# Fitting antibody loops to a charged and hydrophobic helical surface

How can a binder cover exposed hydrocarbon without stranding the charged groups next to it? This site poses that problem on mostly helical ground, where leucine, valine and isoleucine lie alongside glutamate, arginine and glutamine. The target is a restriction system Mrr-like N-terminal domain-containing protein from Nitrospirota, possibly just one domain of it, and the binder is an antibody Fv.

Target sequence: MENDLIKERVQQALDCVQGLDEPYRGIAFQVILKELFREGIAPELKRVQRPDLPPKSFPPINEFFSAVHPKAYTDAVITIAYHLLHGEKVQSFTIQDIAESLSKCRAEKPKNLSDVLAGCARNGWLAEGNQKQRGMKSWYLTSTGEKYFQSKLNPAGMGG

Starting design: VH: QVQLVQSGSEVKKPGASVKVSCKASGYRFRLYIISWVRQAPGQGLEWMGWILPLVGVTKYGNNLQGRVTVTTDTSTATAYMEVRSLTSDDTAVYYCARRKIFELYNGPDVWGQGTLVTVSS VL: DVVMTQSPLSLPVTLGQPASISCRSSQSLLNSFGHNLLNWFQQRPGQSPRRLIYKASNRSSGVPDRFSGSGSGTTFTLKISRVEAEDVGIYYCMQILQLPYTFGQGTKVEIK

Predicted starting complex, target first:
Amino acid sequence: MENDLIKERVQQALDCVQGLDEPYRGIAFQVILKELFREGIAPELKRVQRPDLPPKSFPPINEFFSAVHPKAYTDAVITIAYHLLHGEKVQSFTIQDIAESLSKCRAEKPKNLSDVLAGCARNGWLAEGNQKQRGMKSWYLTSTGEKYFQSKLNPAGMGG
Amino acid sequence: QVQLVQSGSEVKKPGASVKVSCKASGYRFRLYIISWVRQAPGQGLEWMGWILPLVGVTKYGNNLQGRVTVTTDTSTATAYMEVRSLTSDDTAVYYCARRKIFELYNGPDVWGQGTLVTVSS
Amino acid sequence: DVVMTQSPLSLPVTLGQPASISCRSSQSLLNSFGHNLLNWFQQRPGQSPRRLIYKASNRSSGVPDRFSGSGSGTTFTLKISRVEAEDVGIYYCMQILQLPYTFGQGTKVEIK
């Protein structure tokens, strides 16, 4: 897998310099290749490496959760998922991550959190990721789930 | 806040040149290809060329016959596109758009607002 | 040059109903690494294009999940599962397999 990604990046650098005359072609290729390895390889769905500019600050999860004040367990899960994505820059999470966040917010934990996540998935707000995390199903917030939060739950346009 | 902000609209006579600017902010300018795409009134999109600021490599489309030059100024994070020897067929909205070097197999992700260039006698 | 052909060119739709747009290339867009180098863009009235789909089937960040792309080789489809009013605009496919990069003619989506 990683060797295939390395070959892919090298080919991308070769494509950029195709048609250039030497010695410029060789110099340009080396500069591009150096930058490709400096930034590393970002697989699909993997968290993007640190951004070029710092992201805007997001309030801590407990403050964010209190401001939203979700009434239903599905709304609580979506609130946490939104904060994980936009506040903590985490693209995928597990049921354990949701449970831990509920505890941090001192929120009532549902008797069957798995059923709550399934309900979010039926509404199209969450989806299963393609890789397990720590041996558990991974989940991510969909664009539909983001729109649901922004239109129904976001009390003052919190978060960006 | 990733942005590409283009210069304002222009009216030109046939035979003149036009140079459109595209100011980038919110990201590492050198690591993204800047592509130029135009759209004639009521028509589709036409790719014109791109530049990689990191090394100054350019690529161009075939249909402008060497009349197009793209450049960058990395100190101001600005890309430029110049079209020489304008004709009425060059009346179009001109867009800049970025594409990350590590995602070369992905199409452009962020577009400027467009610059209308009108060529009339 | 790789010719990109879209159909239909005009697509009147009813709110809440599905819509489907076809794009065909004059040659395969599959590269040696198994990627189809086909993109879909949306251009709302008076706005710049917005990337919806890259590599034929990958949804761009911030794009609603009612949009999906499929296909391989020479034939590709963009689907909208339930059309909303904000989906009005022109949709373009674009190949980036080889220079010059080329777009389809566009498909105008409008509400009946």

All structures and binding effects here are computed estimates, which only experiment could confirm. Numbering runs sequentially along each chain rather than following an antibody scheme. Binder residues are labelled heavy-chain or light-chain, and each mutant is compared with the working design, the best one up to that point.

## 1. Light-chain Phe33Leu

Light-chain Phe33, in CDR-L1, rests against the target's Lys7, Glu8 and Gln11. Replacing it with leucine gives a predicted gain, and this mutant becomes the working design.

Leucine keeps the same partners, but the pose shifts. Heavy-chain Tyr105 gains hydrogen bonds to target Asp15 and the Gln12 backbone, while heavy-chain Ile101 leaves target Ile32 and heavy-chain Phe102 leaves target Glu35. The smaller side chain may let CDR-H3 settle more favorably.

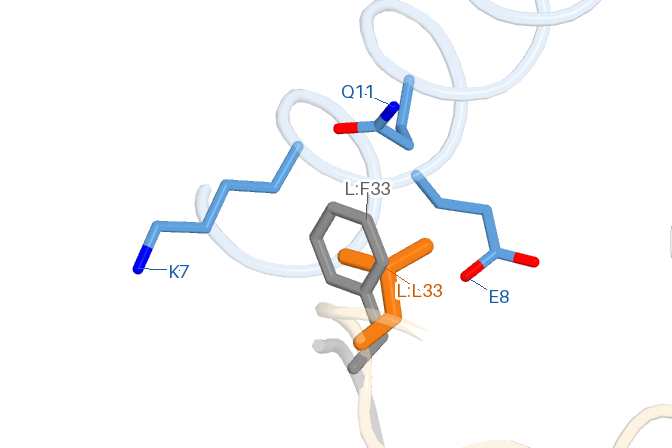
Light-chain Phe33Leu beside target Lys7, Glu8 and Gln11, with the old side chain gray, the new one orange and target residues blue. These views use one predicted model apiece and draw its polar contacts as dashes; some don't hold up in repeat predictions, and the text doesn't count them.

## 2. Light-chain Leu33Ile

Light-chain Leu33, touching target Lys7, Glu8 and Gln11, is exchanged for its isomer. The result is a large predicted loss.

Isoleucine misses Lys7. In the shifted pose, light-chain His35 loses its hydrogen bond to target Glu8, although heavy-chain Phe102 regains target Glu35. Branching next to the backbone probably puts the bulk in the wrong place.

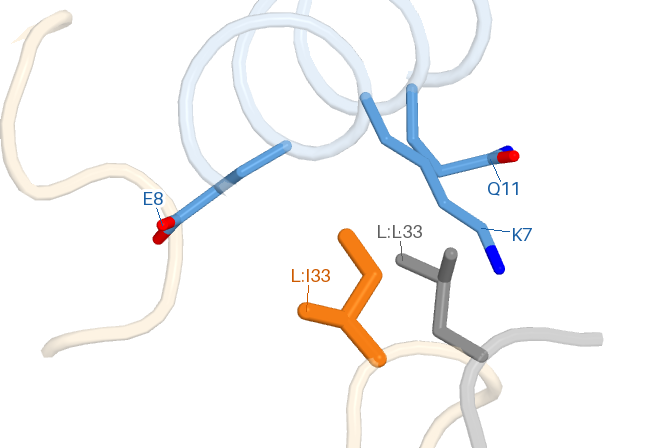
Light-chain Leu33Ile with target Lys7, Glu8 and Gln11.

## 3. Light-chain His35Lys

Light-chain His35 hydrogen-bonds to target Glu8. Lysine in its place is predicted to be deleterious.

Despite its complementary charge, lysine makes no lasting contact with the target. The binder moves, taking heavy-chain Tyr105 off Glu8 and bringing heavy-chain Phe102 against target Glu35. A compact ring likely holds a hydrogen-bonding group in position better than a flexible chain does.

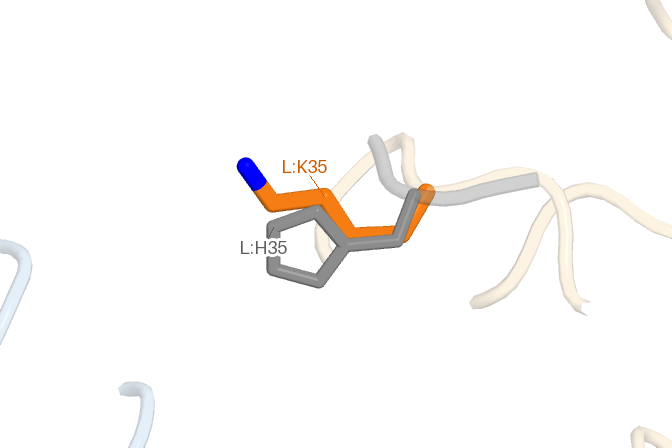
Light-chain His35Lys, with no target residue near enough to be drawn.

## 4. Heavy-chain Tyr105Gln

Heavy-chain Tyr105, in CDR-H3, lies against target Glu8 and Gln12 and hydrogen-bonds to Asp15 and the Gln12 backbone. Glutamine here is predicted to be severely damaging.

The mutant cannot be placed reliably on the target, so its contacts are unknown. Glutamine can form hydrogen bonds, but presumably lacks the reach and broad face of tyrosine.

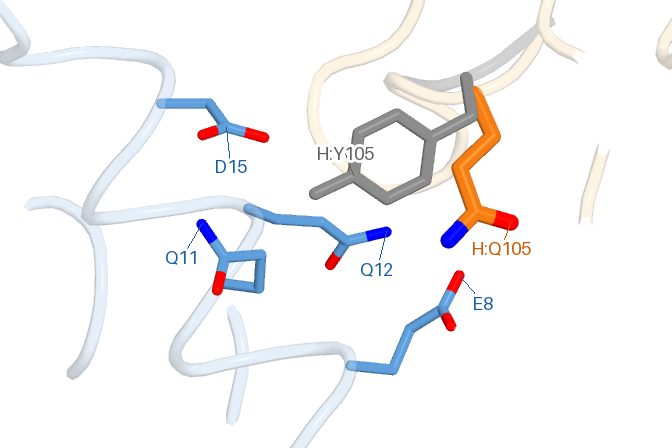
Heavy-chain Tyr105Gln with target Glu8, Gln11, Gln12 and Asp15.

## 5. Heavy-chain Val57Ile/Phe102Tyr

Heavy-chain Val57, in CDR-H2, touches target Leu20. Heavy-chain Phe102, in CDR-H3, contacts target Arg9 and Leu36, and its backbone hydrogen-bonds to Arg9 and Gln12. Together the substitutions are predicted to be advantageous, and both enter the working design.

With the pose adjusted, isoleucine spans target Val17, Leu20 and Tyr24. Tyrosine retains the backbone bonds, lies against Glu35, Leu36 and Glu39, and adds hydrogen bonds to both glutamates and the Glu35 backbone. Fuller hydrophobic coverage and the new hydroxyl are both plausible causes, and this mutant cannot separate them.

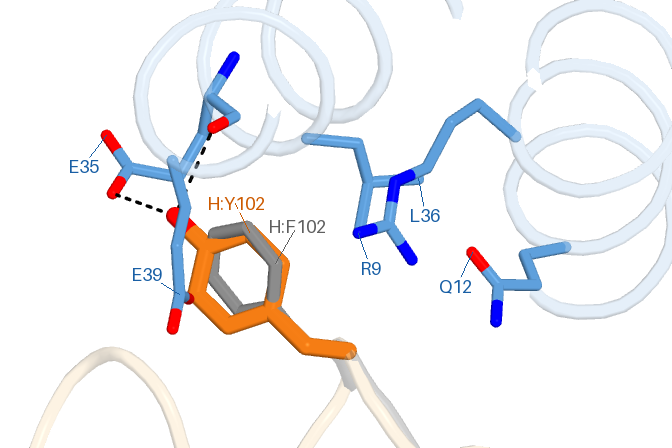
Heavy-chain Phe102Tyr with target Arg9, Gln12, Glu35, Leu36 and Glu39.

## 6. Heavy-chain Ile57Met

Heavy-chain Ile57 covers target Val17, Leu20 and Tyr24. With methionine, the predicted loss is large.

The pose changes, and methionine reaches Cys16, Val17 and Leu20 but gives up Tyr24. Hydrophobicity alone seems insufficient: this patch may prefer a stiffer, branched shape.

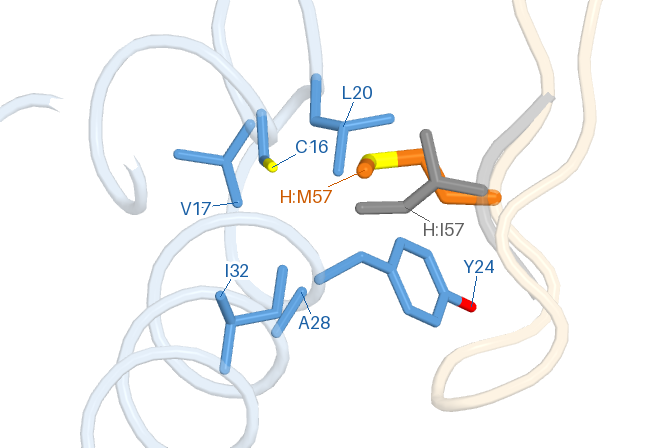
Heavy-chain Ile57Met among target Cys16, Val17, Leu20, Tyr24, Ala28 and Ile32.

## 7. Heavy-chain Tyr105Leu

Leucine now replaces heavy-chain Tyr105, which contacts target Glu8, Gln12 and Asp15. This substitution is predicted to be strongly deleterious.

As with glutamine, no dependable pose emerges. Neither a polar nor a hydrophobic replacement suffices, suggesting that the position needs tyrosine's combination of ring and hydroxyl.

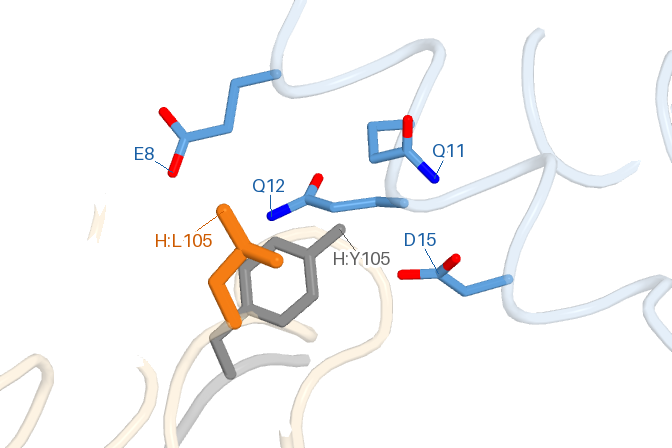
Heavy-chain Tyr105Leu with target Glu8, Gln11, Gln12 and Asp15.

## 8. Heavy-chain Leu52Tyr

Heavy-chain Leu52, in CDR-H2, sits against target Ile32. Introducing tyrosine brings a large predicted loss.

Tyrosine still touches Ile32, but nearby heavy-chain Leu54 no longer does. The ring may crowd an aliphatic cluster that already fits closely.

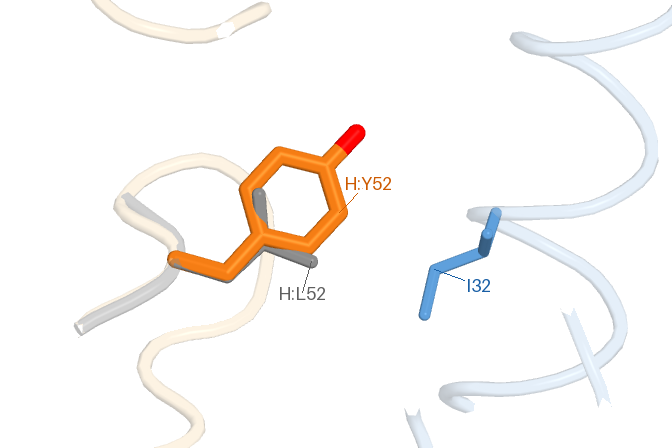
Heavy-chain Leu52Tyr beside target Ile32.

## 9. Heavy-chain Tyr102Lys

Heavy-chain Tyr102 contacts target Glu35, Leu36 and Glu39, hydrogen-bonding to the glutamates and, through its backbone, to Arg9 and Gln12. Lysine is predicted to be neutral, and the working design keeps tyrosine.

In an altered pose, lysine lies along Arg9 and Leu36 and preserves the backbone bonds, without engaging either glutamate. The backbone bonds and Leu36 contact, shared by phenylalanine, tyrosine and lysine, may therefore matter more than the hydroxyl.

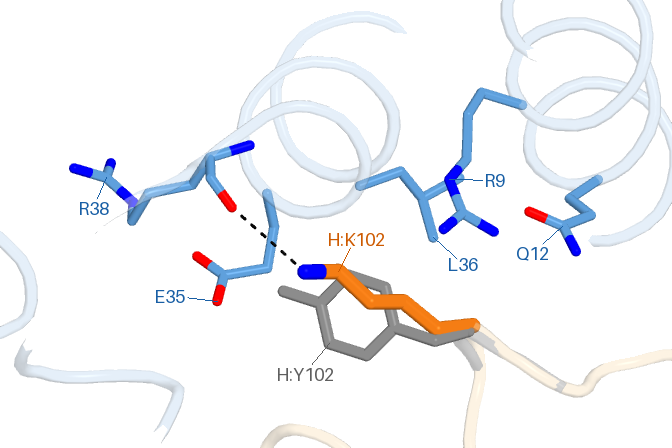
Heavy-chain Tyr102Lys with target Arg9, Gln12, Glu35, Leu36 and Arg38.

## 10. Heavy-chain Ile57Val/Lys100His

Heavy-chain Ile57 meets target Val17, Leu20 and Tyr24, whereas heavy-chain Lys100, in CDR-H3, has no stable target partner. The pair of substitutions is predicted to be damaging.

The pose shifts, valine retains Leu20 and Tyr24 but misses Val17, and histidine finds no partner either. Reduced hydrophobic coverage could explain the result, though an indirect effect of histidine on its loop cannot be excluded.

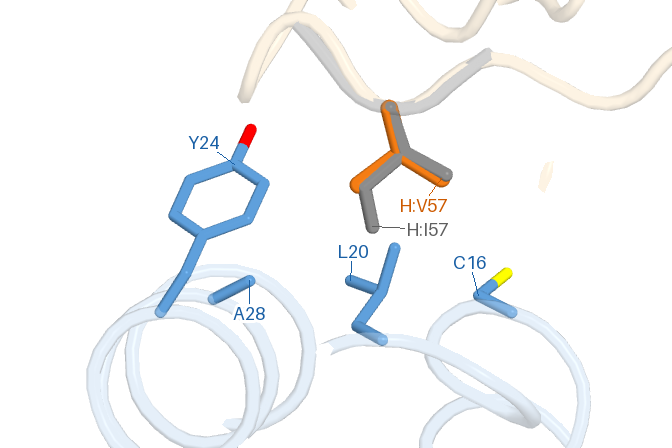
Heavy-chain Ile57Val with target Cys16, Leu20, Tyr24 and Ala28.

## 11. Light-chain Leu33Arg

Light-chain Leu33 lies across target Lys7, Glu8 and Gln11. Arginine at this position is predicted to be highly deleterious.

Its contacts look attractive: salt bridges to target Asp4 and Glu8, a hydrogen bond to the Asp4 backbone, and contact with Lys7 and Gln11. However, the binder moves and heavy-chain Tyr105 loses its bond to the target's Gln12 backbone. Exposed salt bridges may not repay that disturbance and the cost of stripping water from charged groups.

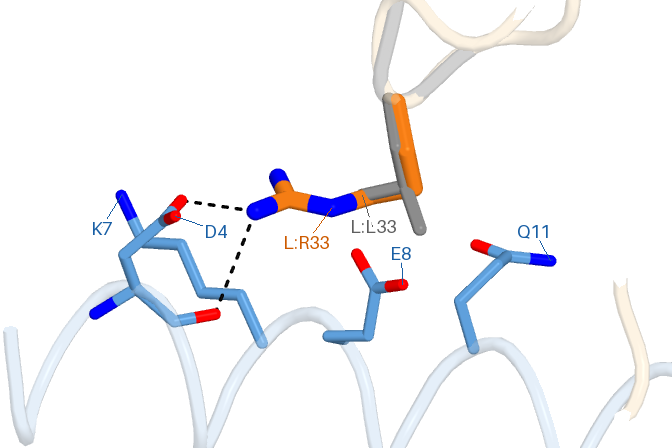
Light-chain Leu33Arg with target Asp4, Lys7, Glu8 and Gln11.

## 12. Heavy-chain Ile57Ser

Serine replaces heavy-chain Ile57 over target Val17, Leu20 and Tyr24. A large predicted loss follows.

Only Leu20 stays in contact. As the pose adjusts, heavy-chain Leu52 picks up target Cys16, and light-chain His35 loses its bond to target Glu8. A small polar residue probably leaves too much of the hydrophobic patch uncovered.

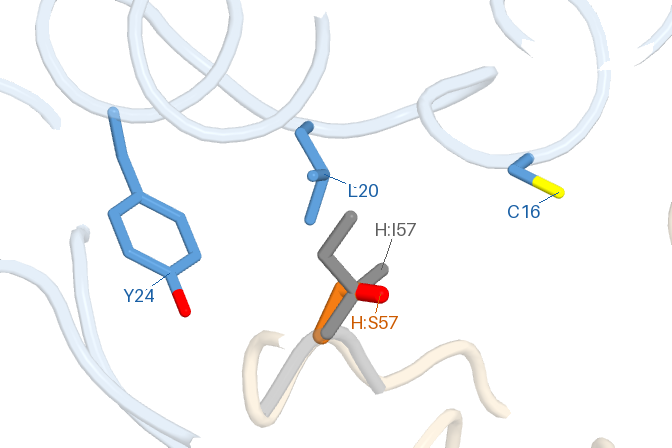
Heavy-chain Ile57Ser with target Cys16, Leu20 and Tyr24.

## 13. Heavy-chain Val55Thr

Heavy-chain Val55, in CDR-H2, nestles against target Ala28, Val31 and Ile32, with its backbone hydrogen-bonded to Tyr24. Threonine is predicted to be very damaging.

No trustworthy binding geometry is obtained. Threonine has nearly the shape of valine, so the likely problem is a hydroxyl placed among hydrocarbon groups that cannot hydrogen-bond to it.

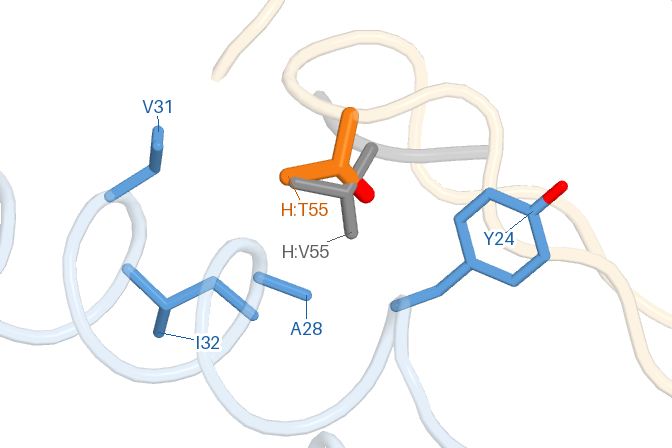
Heavy-chain Val55Thr with target Tyr24, Ala28, Val31 and Ile32.

## 14. Heavy-chain Leu31Ile

Heavy-chain Leu31, in CDR-H1, leans on target Glu35. Isoleucine is predicted to be beneficial and is carried into the working design.

The pose shifts, but the partner is still Glu35, so the contacts do not explain the gain.

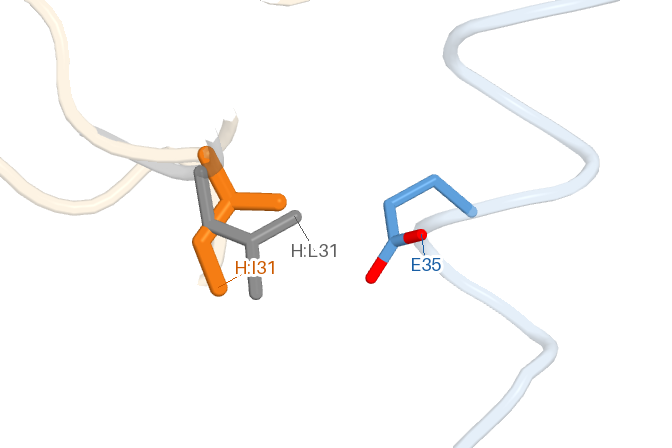
Heavy-chain Leu31Ile beside target Glu35.

## 15. Heavy-chain Arg28Ser/light-chain Leu33Phe

Heavy-chain Arg28, in CDR-H1, forms a salt bridge with target Glu35 while lying near the like-charged Arg38. Light-chain Leu33 touches target Lys7, Glu8 and Gln11. Changing both produces a large predicted loss.

Serine makes no sustained contact, and phenylalanine keeps leucine's partners. Heavy-chain Tyr102 loses hydrogen bonds to target Gln12 and Glu35, and heavy-chain Tyr105 loses its bond to the Gln12 backbone. Phenylalanine was already the less favored residue in mutant 1, so the cost of removing the salt bridge remains uncertain.

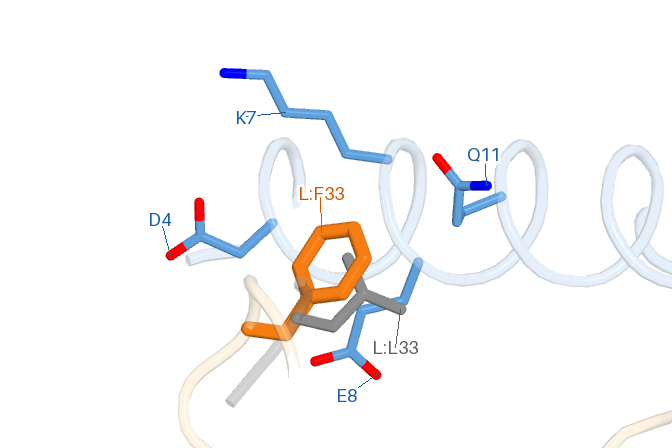
Light-chain Leu33Phe with target Asp4, Lys7, Glu8 and Gln11.

## What the target asks of a binder

The best design overall is mutant 14, carrying heavy-chain Leu31Ile/Val57Ile/Phe102Tyr and light-chain Phe33Leu. It shows a large predicted gain over the start, with moderate confidence in the modelled interface.

Final design: VH: QVQLVQSGSEVKKPGASVKVSCKASGYRFRIYIISWVRQAPGQGLEWMGWILPLVGITKYGNNLQGRVTVTTDTSTATAYMEVRSLTSDDTAVYYCARRKIYELYNGPDVWGQGTLVTVSS VL: DVVMTQSPLSLPVTLGQPASISCRSSQSLLNSLGHNLLNWFQQRPGQSPRRLIYKASNRSSGVPDRFSGSGSGTTFTLKISRVEAEDVGIYYCMQILQLPYTFGQGTKVEIK

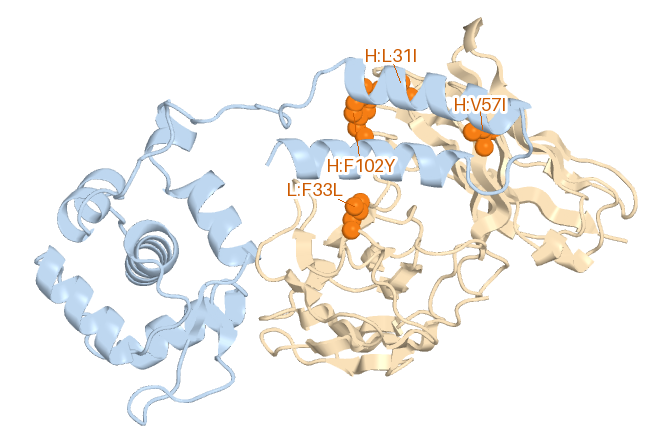
The final complex, with the target pale blue, the binder pale orange and side chains that differ from the start as orange spheres.

Over the target's hydrophobic patch, from Val17 and Leu20 to Val31 and Ile32, the predictions favor branched aliphatic residues: heavy-chain Leu52, Val55 and Ile57. Heavy-chain Leu54 and Leu104 add nonpolar contact, and heavy-chain Lys59 bonds to the target's Gln18 backbone, but these three are untested.

Along the polar stretch from target Lys7 to Asp15, the predictions favor heavy-chain Tyr105, light-chain His35 and light-chain Leu33. Heavy-chain position 102 accepts tyrosine or lysine, both of which keep the backbone bonds to target Arg9 and Gln12. Beside target Glu35, isoleucine is preferred to leucine at heavy-chain 31, and heavy-chain Arg28 is reasonable to retain, although its contribution is not isolated.

The predictions argue against polar groups at heavy-chain 55 and 57, methionine at 57, a bulky ring at 52, and trading away Tyr105. They also disfavor isoleucine at light-chain 33 and long cationic side chains at light-chain 33 or 35, however inviting the target's nearby carboxylates appear.